# Mutations in a minibinder against a Bacteroidota lysophospholipase L1-like esterase

Target esterase sequence: MNKGEKNKRRAFIRTLGLGTLGALAAPYAFSLPAKPVKRDGAPKIILFQGDSITDGGRSYNKDWNHIMGQSFPYLISSRLWFDHIDQQLMFYNRGISGNTVKNLLDRWQPDALDLKPDILSILVGVNDVFAVIKNNNPTTVEEFKLNYEQLIIKTTTALPDVKLVICEPFILPVGQVKENPDRWQQEITPRQAIVKALAKQYNAVFVPLQHVFTDATQKAPADYWIWDGVHPMPAGHELIARQWIKVVKKELGFPR

Starting binder sequence (64 residues): MSPRDLLSFYMMNFMFFYNQGDRDAAREAARKFREVARDNPDAYEEFKYYMPAANLELLDAALR

Predicted structure:
């Protein structure tokens, strides 16, 4: 990286460092600085949706260096761009920290449907659990199911050809989860079951993640993979990326 | 809980309440976070390794 690019990146960061952050959730009509060269048709568009685990501190503007965040969407996009240069892949990250299923539903048109993805990946649900635990505008298990189903129906109605990838929300016993594990388990287990059942019902790809994290604790303590009970460490994001690529390749033949 | 766990606990609470628009709960979580950070400077320096500066700026803005 030369001096000009390094200096521009630093100046951009300082300009945004103390800006108004209260409405950063607003979507941008934004494009990458340069689109991939078309070689064999229209680009394949992959959208990652969800919460803070997906958001990863991503840039909400045209700073393409940071548009994927420090999270599993970055790891997936980086690897697939490197390995499949001929496929004209376009990746979008639209995760927003703290989002529940209802939050996704409320912003779905501009933040998902208007992007017209070919593959739409959703990882959400842990904040629905957290809302119950904190008694902060919670939804019941049945309301969670209804909201998630509405999200799926709205998507498949507007985008009948989309390939949905529905990822399992997960926890490990670190931090708040370790302090009250039975309560967290009581709330996440039925929601995990709903996510899996909805994926099956609507012929979506299901990406199981809870066992991936649980099995990883046999190799290193839980806080090596998830630092506060819900947010992955870098190695935890790599676990998600590996599982996602494996399952999606198997189920969709993507990437080709 | 250890000081590291308390810092992550209150930051997690702050970000959740902030993103849900609960200003009072977000401010209280932010206040508790800064209390722990003040009392545990070594744990706070380690915490900053894992936390984007923008989240800390949001938290401090909520206290003003």
């Amino acid at each position: 990286m030369n001096k000009g690019e390094k200096n521009k990146r630093r100046a951009f960061i300082r300009t945004l460092g103390l800006g108004t952050l209260g409405a950063l959730a607003a979507p941008y009509a934004f494009s990458l600085p340069a689109k991939p060269v078309k070689r064999d048709g229209a680009p394949k568009i992959i959208l990652f949706q969800g919460d803070s685990i997906t958001d990863g501190g991503r840039s909400y503007n045209k700073d393409w260096n940071h548009i994927m965040g420090q999270s599993f969407p970055y790891l997936i996009s980086s690897r697939l761009w490197f390995d499949h240069i001929d496929q004209q892949l376009m990746f979008y990250n639209r995760g927003i920290s703290g989002n529940t299923v209802k939050n996704l539903l409320d912003r779905w048109q501009p933040d998902a449907l208007d992007l017209k993805p070919d593959i739409l990946s959703i990882l959400v649900g842990v904040n629905d659990v957290f809302a119950v635990i904190k008694n902060n505008n919670p939804t019941t298990v049945e309301e969670f199911k209804l909201n998630y189903e509405q999200l799926i129906i709205k998507t498949t109605t507007a985008l009948p050809d989309v390939k949905l990838v529905i990822c399992e929300p997960f926890i490990l016993p670190v931090g708040q989860v370790k302090e009250n594990p039975d309560r967290w388990q009581q709330e996440i287990t039925p929601r995990q079951a709903i996510v899996k059942a909805l994926a099956k019902q609507y012929n979506a790809v299901f990406v199981p993640l809870q066992h991936v994290f649980t099995d990883a604790t046999q190799k290193a303590p839980a806080d090596y993979w998830i630092w506060d009970g819900v947010h992955p460490m870098p190695a935890g994001h790599e676990l998600i990326a590996r599982q996602w690529i494996k399952v999606v390749k198997k189920e969709l033949g993507f990437p080709r | 809980m250890s000081p590291r766990d308390l810092l992550s606990f209150y930051m997690m609470n702050f970000m959740f309440f902030y993103n849900q628009g609960d200003r009072d709960a977000a401010r209280e979580a932010a206040r508790k976070f800064r209390e722990v950070a003040r009392d545990n400077p070594d744990a706070y320096e380690e915490f900053k390794y894992y936390m984007p500066a923008a989240n800390l700026e949001l938290l401090d803005a909520a206290l003003r």

Helix 1 of the starting binder supplied most of the interface. It lay against the target's helical residues N103, F130, A131, K134 and Q176 and reached its loops at S97, G98, N136, W227 and V230. Binder helix 3 and the following loop met target W227 and M233.

All structures and effects on binding were computed with a model, and none was measured. Each design was made from, and compared with, the best design so far, called the reference.

## Q20Y

Binder Q20, in helix 1, hydrogen-bonded to target N103 and the backbone of G98. Tyrosine here was predicted to be damaging. The design could not be placed confidently on the target, possibly because a rigid ring cannot reproduce the amide's hydrogen bonds.

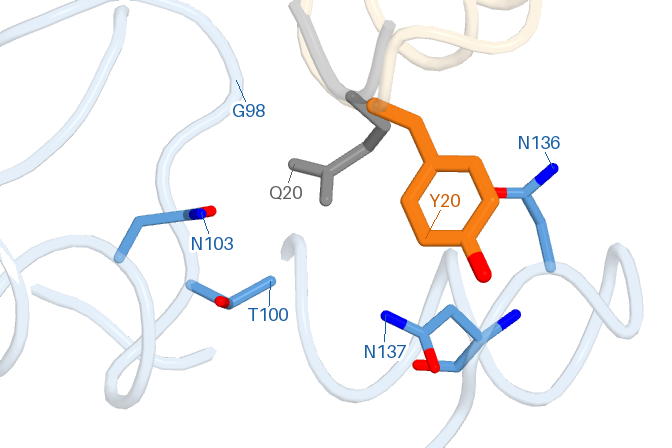
Q20Y overlaid on the reference pose near target G98 and N103, with the old side chain gray, the new one orange and target residues blue. Only one of the repeated predictions is pictured each time, with dashes for its possible hydrogen bonds; the text counts only contacts that most of the models share.

## Y50F

Binder Y50, in helix 3, rested against target M233. Phenylalanine was predicted to be tolerated, and the reference was unchanged. F50 kept that contact, while the pose shifted and binder S8 reached target D228. The hydroxyl appeared dispensable.

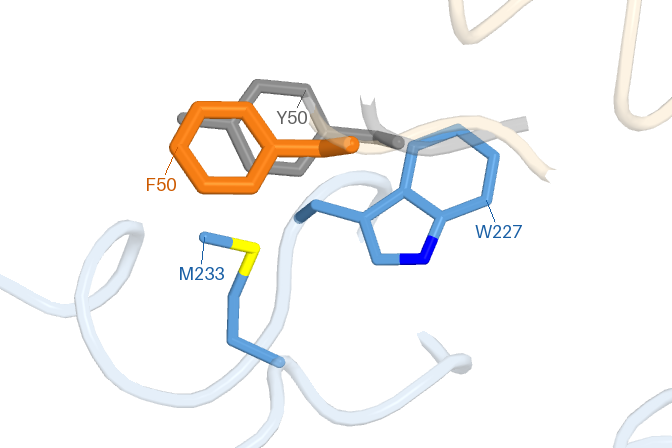
Y50F with target W227 and M233.

## F16M + Y18W

In binder helix 1, F16 packed against target F130, A131 and N136, whereas Y18 had no stable target contact. Predicted affinity fell with this pair. No reliable pose emerged. Losing the F16 ring was a plausible cause, but the added bulk at position 18 could also have mattered.

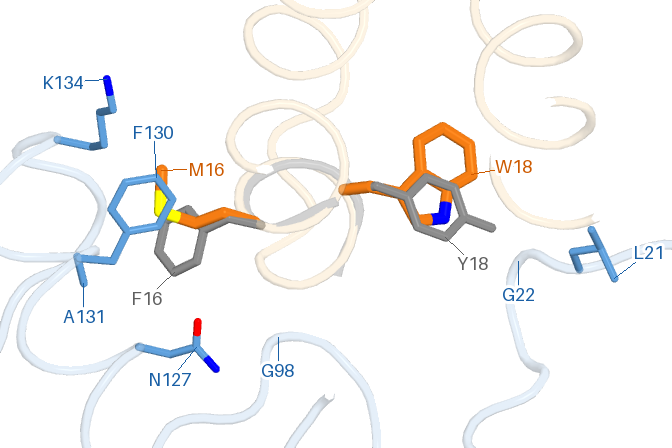
F16M + Y18W overlaid on the reference pose, with target F130, A131 and K134.

## F9Y

Binder F9, in helix 1, lay against target Q176 and hydrogen-bonded to it through its own backbone. Tyrosine left predicted affinity about level and was not adopted. Both interactions persisted, and the added hydroxyl found no partner.

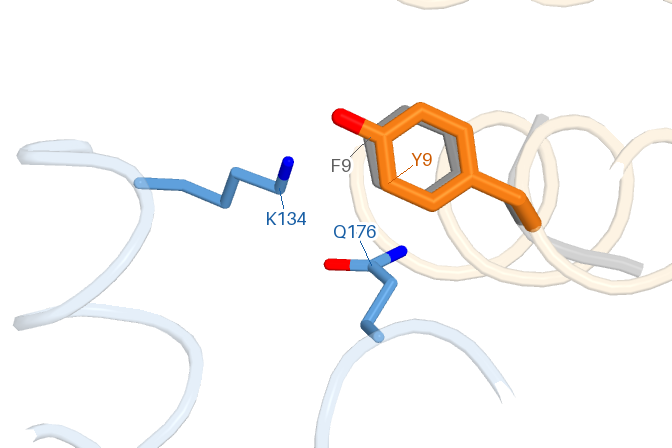
F9Y with target K134 and Q176.

## M1F + F16H

Binder M1, in the N-terminal loop, touched target E179, and F16 covered target F130, A131 and N136. The double mutant was a poorer predicted binder. Its placement was uncertain. Histidine may be too polar for the largely nonpolar F130/A131 surface, although M1F was not tested separately.

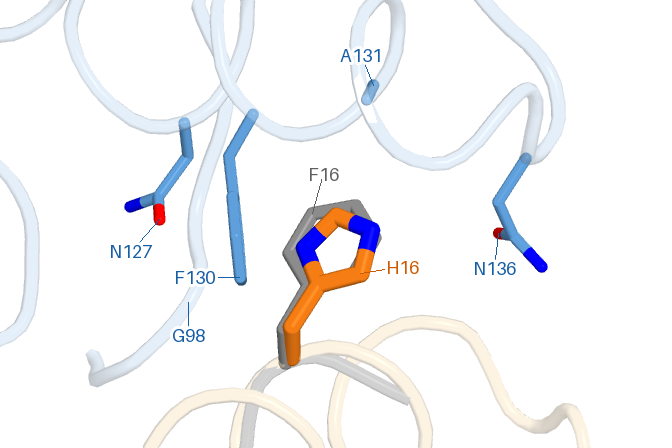
F16H overlaid on the reference pose, with target F130, A131 and N136.

## N13Q + N19L

In binder helix 1, N13 hydrogen-bonded to target Q176. N19 lay against target S97 and G98 and hydrogen-bonded to the S97 backbone. Changing both gave a predicted loss, with no dependable pose. Glutamine moves the amide outward and leucine puts branched bulk beside the target backbone, so either could have disturbed the fit.

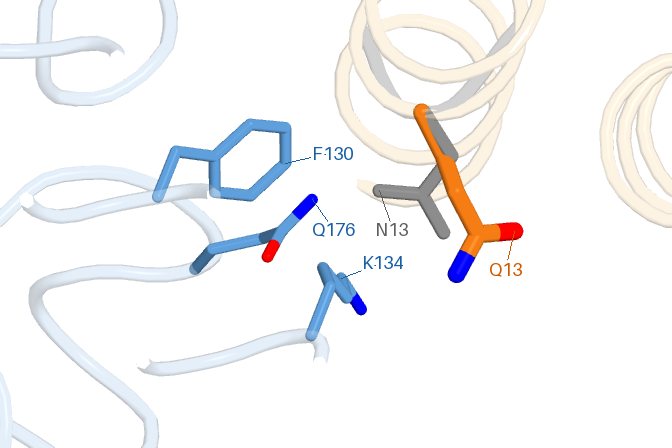
N13Q overlaid on the reference pose, with target F130, K134 and Q176.

## R4K + N19L

Binder R4, in helix 1, only grazed target D223, W227 and M233, while N19 sat against the target's S97/G98 loop. This design was expected to be a weaker binder, and its pose was unresolved. Since R4K conserved the charge at a marginal contact, the recurring leucine was the likelier cause.

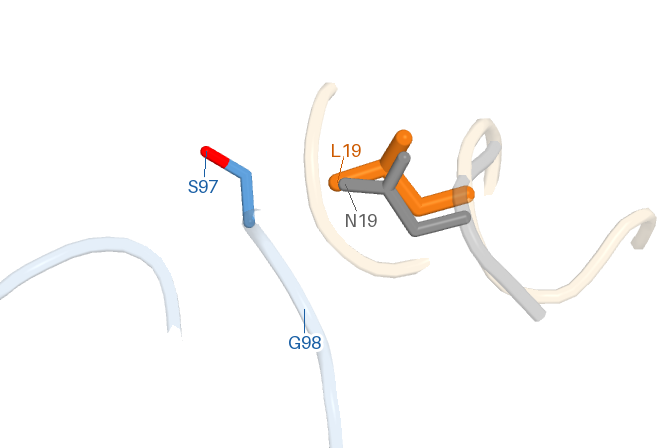
N19L with target S97 and G98.

## N13W + F47I

Binder N13 hydrogen-bonded to target Q176, and F47, in helix 3, leaned on target W227. The combination was predicted to be damaging. The model found no convincing arrangement. Crowding by tryptophan and the loss of aromatic packing on W227 were both possible explanations.

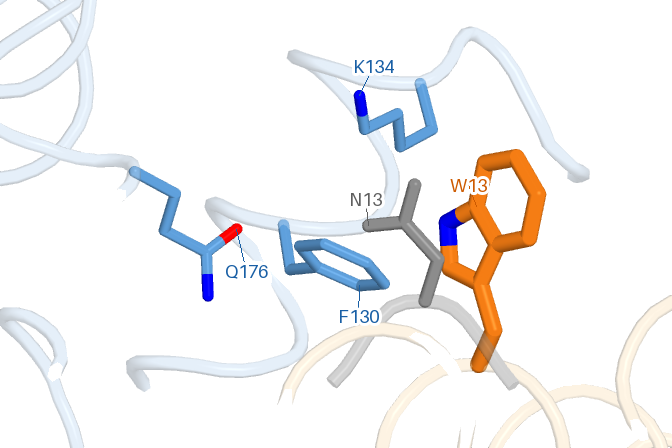
N13W with target F130, K134 and Q176.

## F9M

Binder F9 had packing and a backbone hydrogen bond with target Q176. Methionine was predicted to be advantageous, and this design became the reference.

M9 still touched Q176 but lost the hydrogen bond. Binder M1 gained target G175, binder M12 exchanged target W184 for D228, and binder M51 left target W227. A flexible side chain may have let helix 1 settle better than either aromatic ring did, though the contacts alone did not explain the gain.

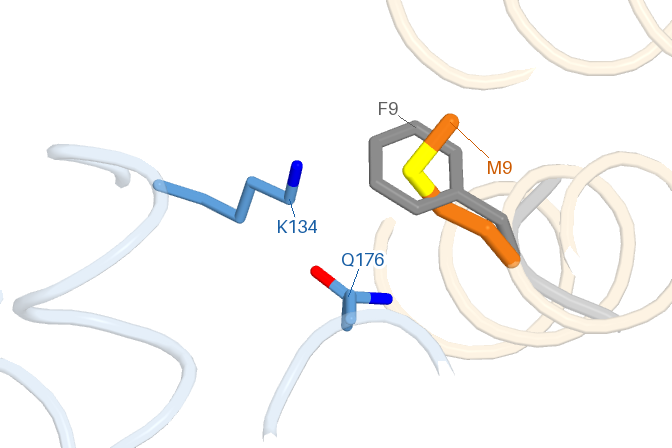
F9M with target K134 and Q176.

## F16N + N19T

Binder F16 covered the target's F130/A131 patch, and N19 hydrogen-bonded to the target S97 backbone. Predicted affinity fell sharply when both were replaced. No trustworthy pose remained. Asparagine offers little hydrophobic surface, and β-branched threonine is a poor helix former, so both may have contributed.

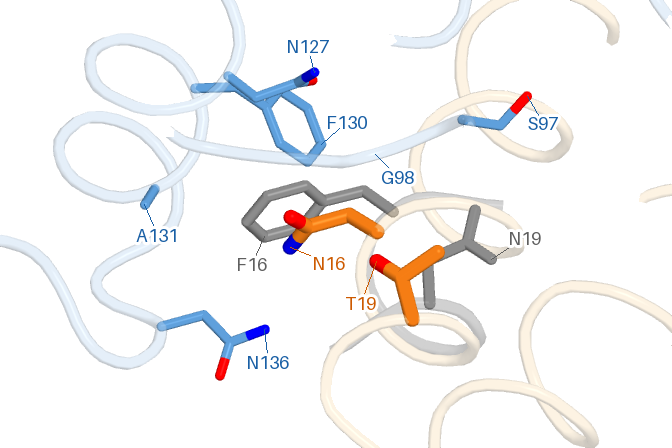
F16N + N19T with target S97, G98, F130 and A131.

## S8A + F16L

Binder S8, in helix 1, touched target W227, and F16 lay on target F130, A131 and N136. The result was a poorer predicted binder, with an uncertain orientation. Leucine preserved hydrophobicity but not the broad, flat ring, which may have mattered, as may the loss of the serine hydroxyl.

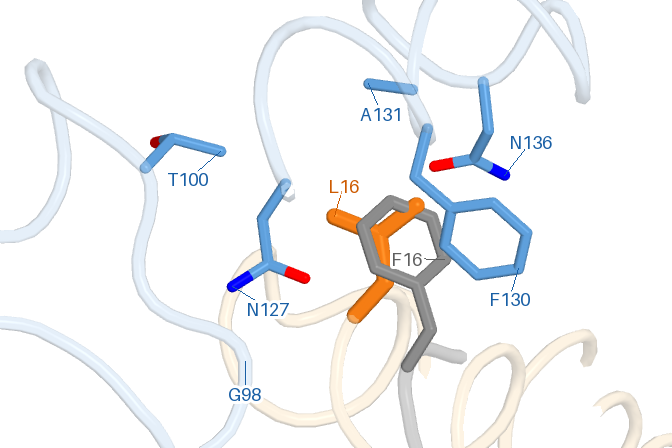
F16L with target F130, A131 and N136.

## D5Y

Binder D5, early in helix 1, sat against target G175. Tyrosine alone produced a large predicted loss. The binder could no longer be positioned with confidence, suggesting that this close approach to a glycine left too little room for a ring.

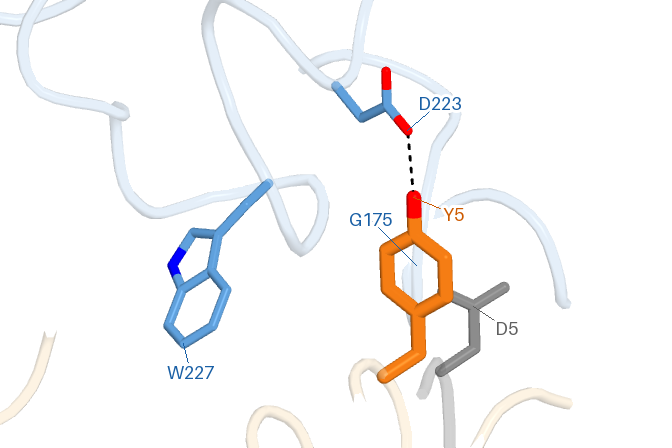
D5Y with target G175, D223 and W227.

## N13Y + D22W

Binder N13 hydrogen-bonded to target Q176, and D22, in the loop after helix 1, did so to target N136. This design was expected to be a much weaker binder. It had no well-defined pose. Both mutations put bulky aromatics in place of small polar residues, and their effects could not be separated.

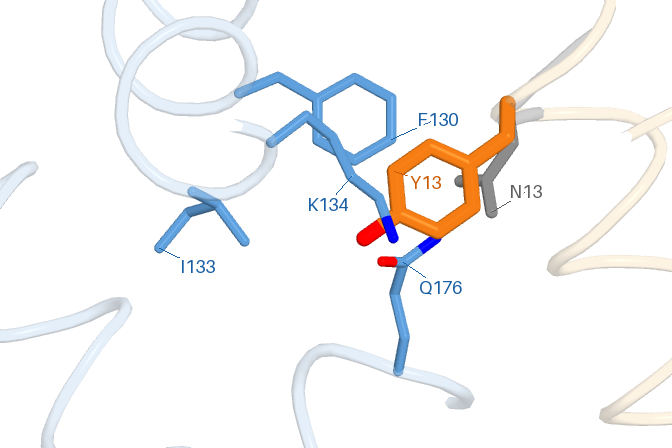
N13Y overlaid on the reference pose, with target F130, K134 and Q176.

## N13E + N19A

Binder N13 and N19 hydrogen-bonded to target Q176 and the target S97 backbone, respectively. Predicted affinity rose, and both mutations entered the reference.

E13 lay against target F130 and K134, forming a salt bridge with the lysine. A19 touched target G98, and its backbone hydrogen-bonded to target N103. Binder S8 gained a hydrogen bond to target D228, while binder M15 and P52 reached target S97 and G57. Binder M1 left target G175, and M12 left target Q176 and D228.

Charge pairing may have given glutamate an advantage that glutamine, tryptophan and tyrosine lacked. Small, helix-favoring alanine may have fitted the loop better than leucine or threonine. Neither mutation was tested alone.

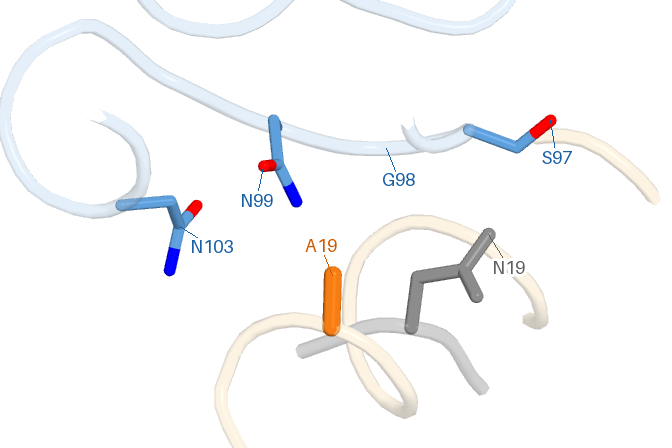
N19A with target S97, G98, N99 and N103.

## S8Y + F16L

Binder S8 now touched target W227 and hydrogen-bonded to D228, while F16 rested on target F130 and A131. The pair gave a predicted loss.

Y8 packed against W227 and D228 without the hydrogen bond, and L16 kept both partners. Binder D22 regained its hydrogen bond to target N136, but Q20 lost its bond to target N103 and F47 left target W227. Tyrosine's bulk may have disturbed the interface, although leucine could also have contributed.

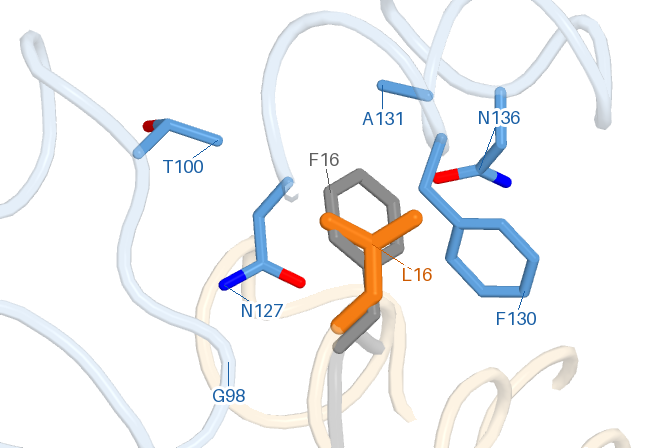
F16L with target T100, F130 and A131.

## P52Y

Binder P52, in the loop after helix 3, touched target G57. Tyrosine yielded a better predicted binder and was carried forward.

Y52 spread over target G56 and G57 and hydrogen-bonded to the backbone of target S52. Binder M51 gained target W227 and H231, and binder R4 formed a salt bridge with target D223. The exposed glycine backbone probably suited a flat ring with a polar tip, and removing proline may have freed the binder loop.

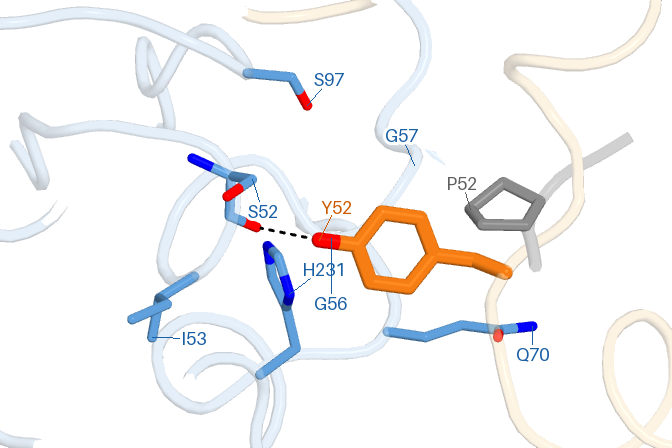
P52Y with target S52, G56, G57 and Q70.

## M15F + Y49G

Binder M15, in helix 1, touched target S97, whereas Y49, in helix 3, had no lasting target contact. Together the mutations were predicted to be advantageous, and both joined the reference.

F15 stayed on S97, and G49 made no stable contact. Binder S8 gained a hydrogen bond to target Q176, and M9 moved from Q176 to target F130. Binder R4 lost its salt bridge and its packing on target W227, and D5 approached the like-charged target E179. These mixed changes did not clearly explain the gain or assign it to either mutation.

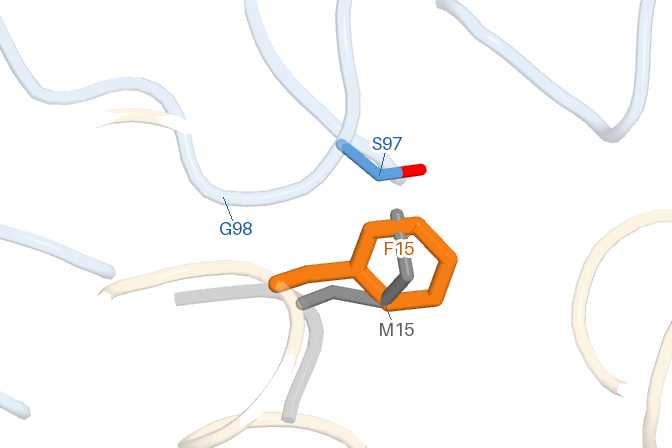
M15F with target S97 and G98.

## M12T

Binder M12, in the middle of helix 1, packed against target F130, V230 and H231. Threonine was predicted to be severely damaging. The pose shifted, and T12 kept F130 and hydrogen-bonded to target Q176 but lost V230 and H231. The short, polar side chain probably could not span the surface that methionine had covered.

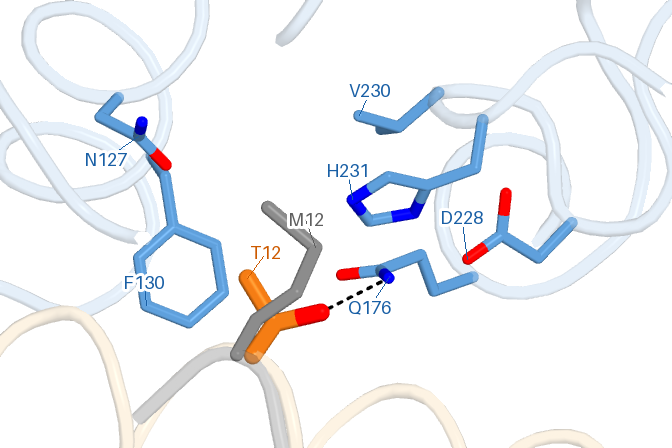
M12T with target F130, Q176, V230 and H231.

## Final design and target preferences

The best design combined F9M + N13E + M15F + N19A + Y49G + P52Y. It was expected to be a much stronger binder than the start, and its interface was modelled with confidence.

Final binder sequence: MSPRDLLSMYMMEFFFFYAQGDRDAAREAARKFREVARDNPDAYEEFKGYMYAANLELLDAALR

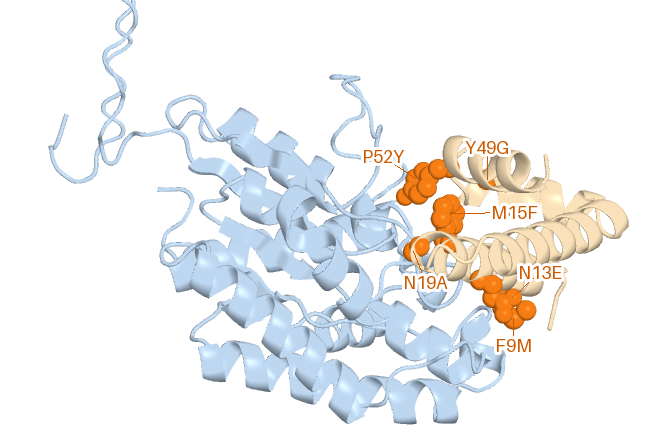
The final complex, with the target pale blue, the binder pale orange and side chains differing from the start as orange spheres.

The predictions favored a hydrophobic helix face against target F130 and its neighbors. Single mutations supported methionine at binder position 12, reaching target V230 and H231, and methionine over an aromatic at position 9. They also favored tyrosine at position 52, which in the final model lay over target G56 and G57 and hydrogen-bonded to the target Q70 backbone. Glutamine at position 20 suited target N103, while position 50 accepted either aromatic tested against target M233.

Evidence from paired mutations was less specific. It favored glutamate at binder position 13 opposite target K134, alanine at 19 and phenylalanine at 15 along the target's S97–N103 segment, and serine at 8 beside target D228. It also supported keeping F16 against target A131 and F47 against target W227.

The predictions argued against tyrosine at binder positions 5 and 20 and a short polar residue at 12. More tentatively, they disfavored aromatic bulk at 8, 13 and 22, branched side chains at 19, and the replacements tried for F16.